Target, a transposase IS204/IS1001/IS1096/IS1165 DDE domain-containing protein: MAVQRHLRQYRTGRGHAPDPGPKPPSVREVTSWIMTHPEHLRDEDAGKLHRLRERDPELDRLTLHVRKFAVMMTARHGDRLEDWIAEVERDSFAPLAGFARNLRRDFDAVRNGLSLPHSSGAVEGTINRLKMLKRQMFGRATLDLLRKRVLLAR

Starting design, a 69-residue minibinder: MNEKVRKVLEELAEILKNSGDDYEDRAAEYLKEEVKKLEEAGDKETAKEMAREGTPFIFLIMIVDEILS

Modelled complex:
Amino acid sequence: MAVQRHLRQYRTGRGHAPDPGPKPPSVREVTSWIMTHPEHLRDEDAGKLHRLRERDPELDRLTLHVRKFAVMMTARHGDRLEDWIAEVERDSFAPLAGFARNLRRDFDAVRNGLSLPHSSGAVEGTINRLKMLKRQMFGRATLDLLRKRVLLAR
Amino acid sequence: MNEKVRKVLEELAEILKNSGDDYEDRAAEYLKEEVKKLEEAGDKETAKEMAREGTPFIFLIMIVDEILS
Repeated sequence: MAVQRHLRQYRTGRGHAPDPGPKPPSVREVTSWIMTHPEHLRDEDAGKLHRLRERDPELDRLTLHVRKFAVMMTARHGDRLEDWIAEVERDSFAPLAGFARNLRRDFDAVRNGLSLPHSSGAVEGTINRLKMLKRQMFGRATLDLLRKRVLLAR
Repeated sequence: MNEKVRKVLEELAEILKNSGDDYEDRAAEYLKEEVKKLEEAGDKETAKEMAREGTPFIFLIMIVDEILS
């Protein structure tokens, strides 16, 4: 959790006087700022995000890849998902590398969910499928362990 | 992007900021109801756009939240 680690350094201040600096933003606040189009982000929040990105190269790179993914989605280019995956992999960006690798394994299911037309009746069902995909993608370490157990259980 | 769709996406990001562990369900319900309102108003093209933009947007929120958590 890179953002939380960086925020902790502000809480440990050097001074002997109890001068509580500004509260660190939560993960949810930072996520919200990243997901908000820059033109519509409040000036105060944009400034906070800018300062975080200046100090945290991993957060800056995450923001860039996430916003590029969002642009792909608004242009209805689900067929370009493979290109986005390749860019993340070429960048060797560790926080997204596992996600990109797992996305390749579930590629057709994710592409179909991103590209298919939706109605109000389909929204919850689609979100539930995407929740399952998220769990699978971030739970792949369990699958690797299972594979090792099968190979060793001869 | 349609202005109504853009405003819904902005609210989805705000729901994330103001919600606890139930943000996924709150976001899904909000998107569903906003799409339904457009369908009932006869604006089928905006409704389709909103469903198609909002759904992957929520997915991306889920991914970023997981990475940063």

The site was largely helical. The binder's third helix lay along hydrophobic target residues including M35, V66, F69, F99, L130 and F138. Its second helix ran past target S120, V123, I127 and K131, and its first approached R28, S32 and H40. All structures and effects described here were computed, and none rests on a binding measurement. Each mutant was compared with the reference, the best design up to that point.

Swapping D to V at position 65 increased predicted affinity. The aspartate had formed a salt bridge with target R28, whereas valine rested against target T31. Binder D21 took over the R28 pairing, so the swap probably added nonpolar contact without leaving that charge unanswered. This mutant became the reference.

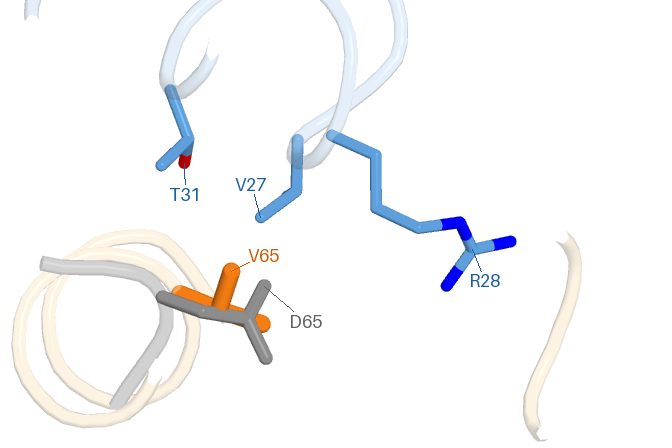
D to V at position 65 near target V27, R28 and T31, with the old side chain gray, the new one orange and target residues blue. Here and below, any dashes link polar atoms that lie close in one sampled model; the text goes by what most predictions agree on, which may be fewer bonds.

L to S at position 9, E to K at 39, R to S at 52 and F to N at 57 were together expected to hurt greatly. Lysine traded the glutamate's hydrogen bonds to target S120 for one to the H118 backbone. Asparagine only grazed target M35, which phenylalanine had covered, and serine 52 lost contact with target H118. No single cause could be separated.

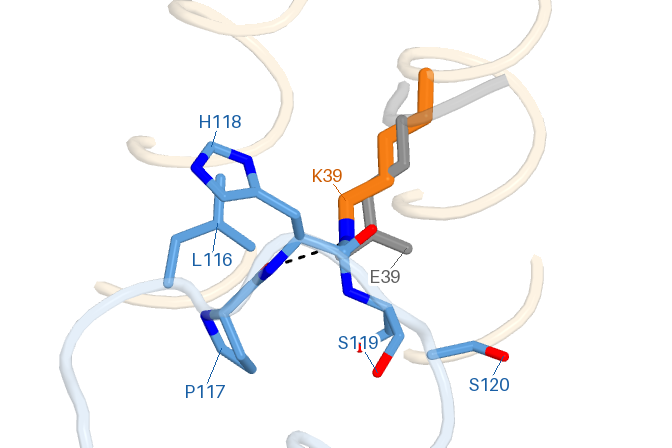
E to K at position 39, with target residues L116 to S120.

K to E at position 48 was predicted to be harmful. Lysine had lain against target H118, while the shorter glutamate hardly reached it or P117, suggesting that a long side chain suited this loop.

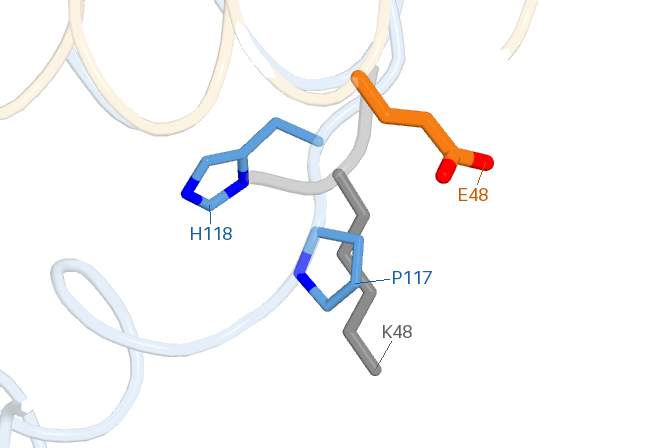
K to E at position 48 beside target P117 and H118.

With A to E at position 28, P to G at 56, L to M at 60 and V to T at 65, predicted affinity decreased. Glutamate paired with target K131 but also approached the like-charged E124. Glycine lost proline's contact with target L116, methionine lacked leucine's with F99, and threonine met T31 more loosely than valine had. Repulsion and looser packing may both have contributed.

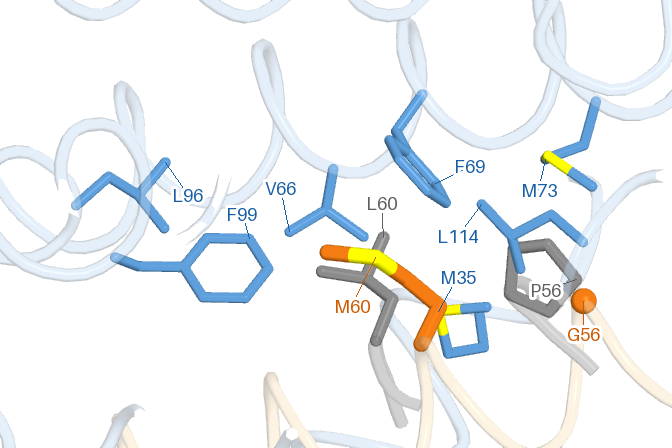
L to M at position 60 and P to G at 56, with target M35, V66, F69 and M73.

A mutant combining E to D at position 39, P to I at 56, F to L at 57 and F to Y at 59 was predicted to be very harmful. Aspartate, a carbon shorter than glutamate, lost all steady contact with the target, including the S120 hydrogen bonds. Isoleucine reached target M73 and leucine kept M35, while tyrosine brought a hydroxyl into the nonpolar surroundings of target F99 and L130. The lost bonds and that hydroxyl were both plausible costs.

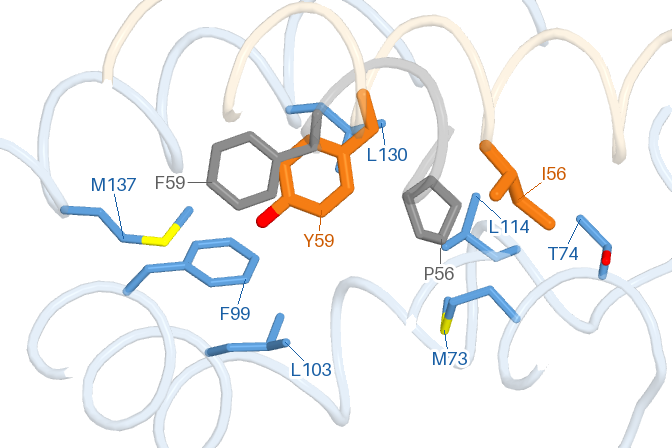
F to Y at position 59 and P to I at 56, with target M73, F99, L130 and M137.

Together, A to M at position 27, T to I at 55, P to S at 56 and L to M at 60 were expected to help. Isoleucine kept threonine's contacts with target T126 and I127 and exchanged P117 for H118. Methionine 60 gave up target F99 but reached W84, retaining M35, V66 and F69. Serine made only glancing contacts, and position 27 made no steady ones. A better hydrophobic fit was plausible, although methionine 60 had also appeared in a poorer mutant. All four swaps entered the reference.

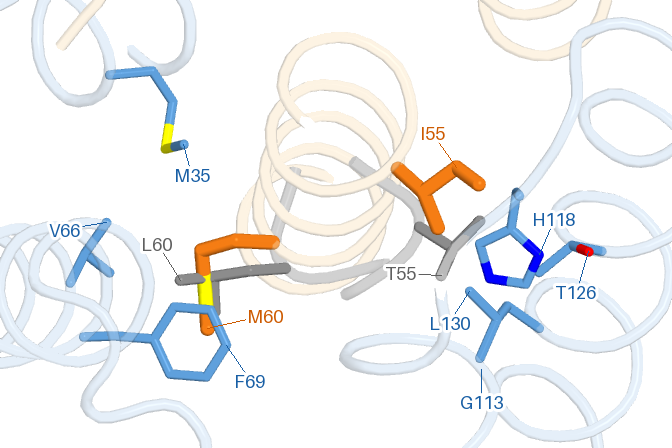
T to I at position 55 and L to M at 60, with target M35, V66, F69, H118 and T126.

Predicted affinity increased with E to L at position 53 and I to T at 61. Leucine replaced a hydrogen bond to target T74 with nonpolar contact to M73, and binder R52 gained a hydrogen bond to the M73 backbone. Threonine withdrew somewhat from target T31 and M35. The contacts pointed to leucine as the likelier contributor, but the swaps were not separated, and both were carried forward.

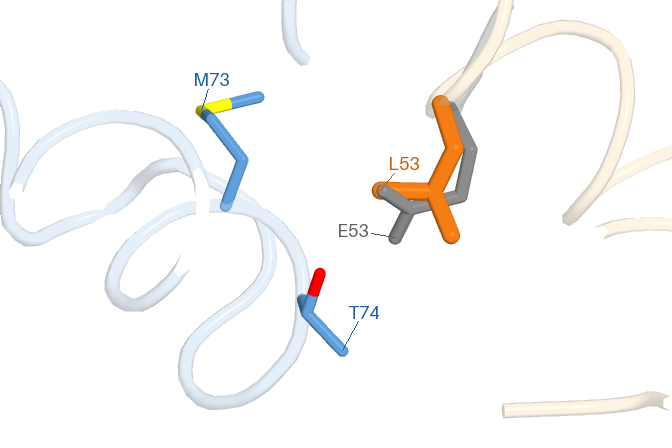
E to L at position 53 beside target M73 and T74.

The pairing of V to A at position 65 with E to R at 66 was expected to hurt. Alanine kept little of valine's contact with target T31. Arginine stayed against target F138 but lost the glutamate's salt bridge to K134, consistent with that lysine preferring an acidic neighbor.

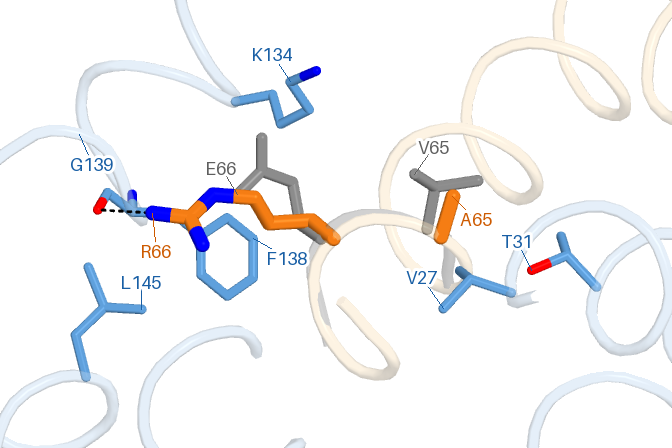
E to R at position 66 and V to A at 65, with target V27, T31, K134 and F138.

E to N at position 10 was predicted to be harmless, with no clear gain. Both side chains lay against target H40, so the charge appeared dispensable. The reference kept its glutamate.

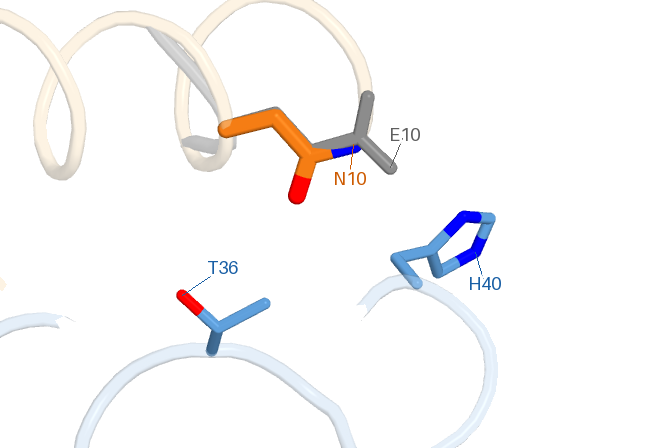
E to N at position 10 near target T36 and H40.

For E to Q at position 10, A to R at 51, F to I at 57 and M to K at 60, predicted affinity decreased sharply. Lysine lost methionine's contacts with target V66, F69 and W84, and placing a charge in that hydrophobic pocket was probably costly. Isoleucine and glutamine loosened contact with target M35 and H40, respectively, while arginine met V123 instead of H118.

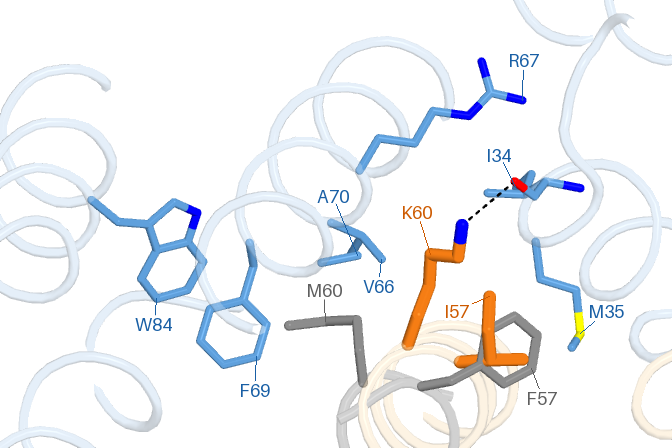
M to K at position 60 and F to I at 57, with target M35, V66, F69 and W84.

On its own, V to A at position 64 was predicted to be harmful. Alanine only brushed target T31, against which valine had fitted, and binder L68 lost contact with target V3 and V30. Valine's bulk apparently helped seat the end of the helix.

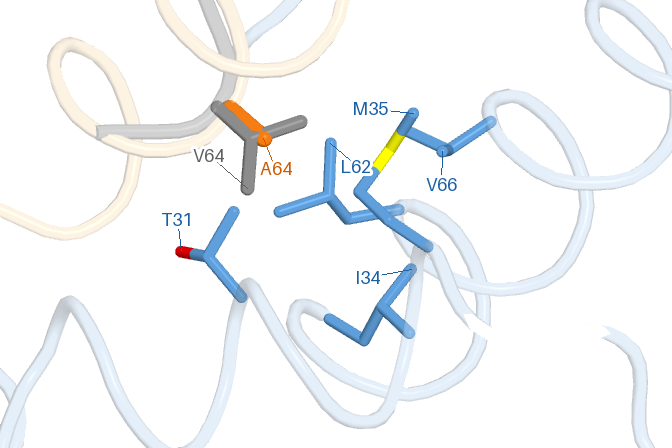
V to A at position 64 among target T31, M35, L62 and V66.

D to Q at position 21, K to S at 36, R to N at 52 and I to W at 67 were jointly expected to hurt badly. The salt bridge to target R28 and the hydrogen bond to the M73 backbone both disappeared. Tryptophan kept target L62 and P95 but lost L96 and F138, perhaps being too large for isoleucine's niche. Position 36 remained marginal.

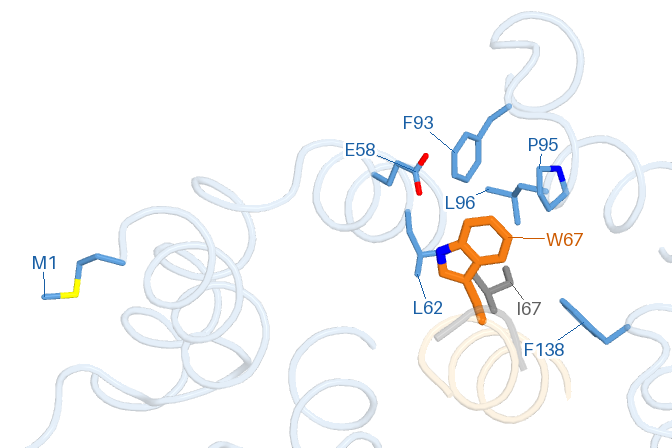
I to W at position 67, with target L62, P95, L96 and F138.

Combining V to A at position 8, E to L at 10, L to E at 53 and I to V at 55 greatly decreased predicted affinity. This mutant could not be placed reliably on the target, so its contacts offered no explanation. In the reference, position 10 had met target H40, position 53 had met M73, and position 55 had met H118, T126 and I127.

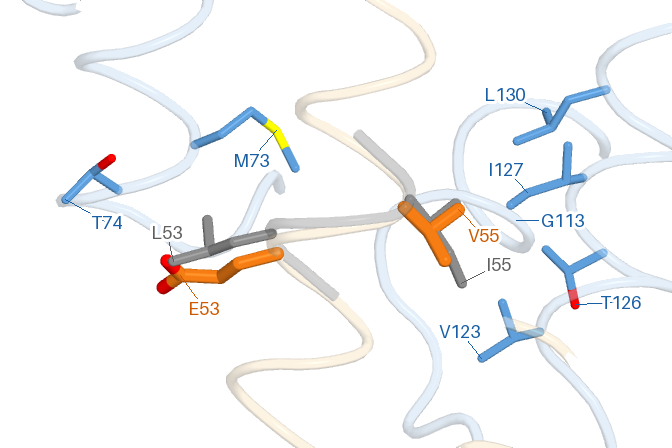
I to V at position 55 and L to E at 53, overlaid on the reference pose with target M73, T74, T126 and I127.

E to M at position 24 with V to Q at 65 was expected to hurt. Methionine lay against target I127 and K131 but forfeited salt bridges to K131 and K134, and binder D25 also lost its K131 pairing. Glutamine formed hydrogen bonds to target T31 and the V27 backbone, which apparently did not compensate.

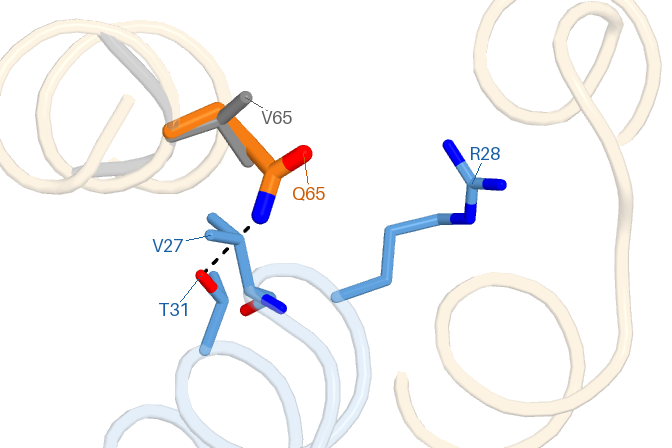
V to Q at position 65 beside target V27, R28 and T31.

K to R at position 36 and I to V at 55 left predicted affinity about unchanged. Arginine, like lysine, scarcely reached target S120. Valine retained target I127 and met P117 instead of H118 and T126, suggesting that either branched side chain could serve. Neither swap was kept.

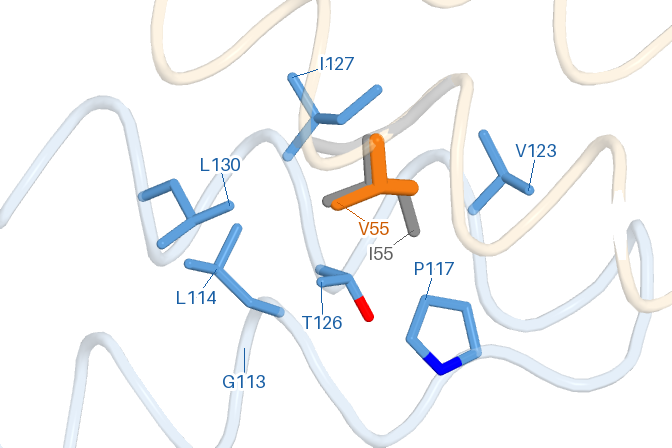
I to V at position 55, with target P117, T126 and I127.

The combination of K to G at position 36, T to V at 61, M to Y at 62 and I to Q at 63 was predicted to be strongly harmful. Glutamine kept target F99 but lost isoleucine's contacts with K134 and F138. Tyrosine shifted from target K131 to K134, and binder E24 lost its K131 salt bridge. Valine gained contact with target M35, while glycine, still peripheral, may have destabilized the binder's helix.

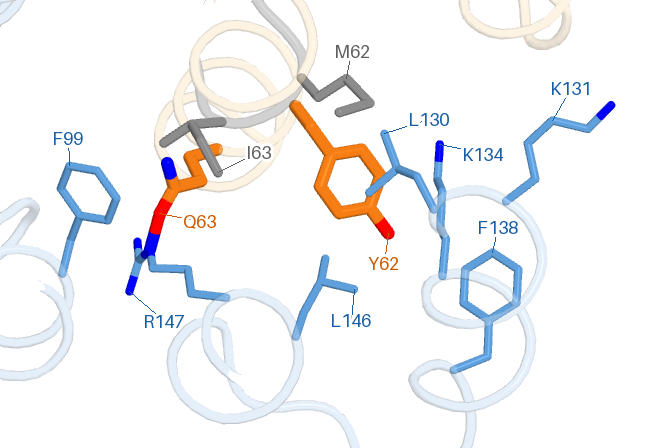
M to Y at position 62 and I to Q at 63, with target F99, L130, K131, K134 and F138.

The best design carried D to V at position 65, A to M at 27, T to I at 55, P to S at 56, L to M at 60, E to L at 53 and I to T at 61. Its modelled interface was confident and its predicted affinity far above that of the start.

Final sequence: MNEKVRKVLEELAEILKNSGDDYEDRMAEYLKEEVKKLEEAGDKETAKEMARLGISFIFMTMIVVEILS

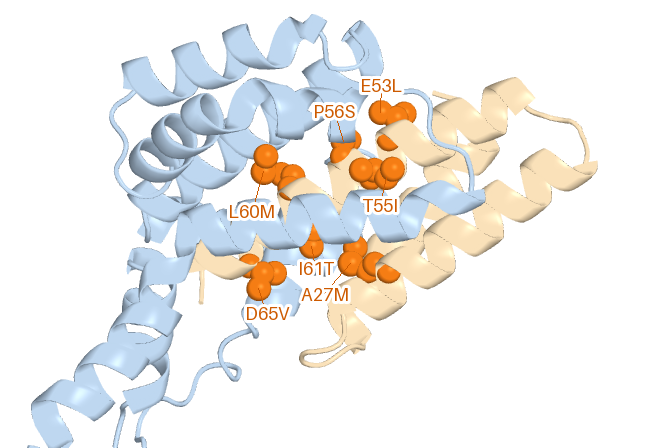
The final complex, with the target pale blue, the binder pale orange and side chains differing from the start as orange spheres.

Overall, the predictions favored a hydrophobic third helix flanked by matched polar contacts. Single swaps supported valine at binder positions 64 and 65, against target T31, and lysine over glutamate at 48. Combined swaps gave less certain support for leucine at 53 against target M73, isoleucine or valine at 55 against I127, phenylalanine at 57 and 59, methionine or leucine at 60, and isoleucine at 63 and 67 near F138. They also favored aspartate at 21 for target R28, glutamate at 24 and 66 for K131 and K134, glutamate at 39 for S120, and arginine at 52 for the M73 backbone. The changes to avoid, by these predictions, were shrinking the valines, putting charged or polar groups at 60 or 63, crowding 67, and removing the acidic partners of the target's basic residues.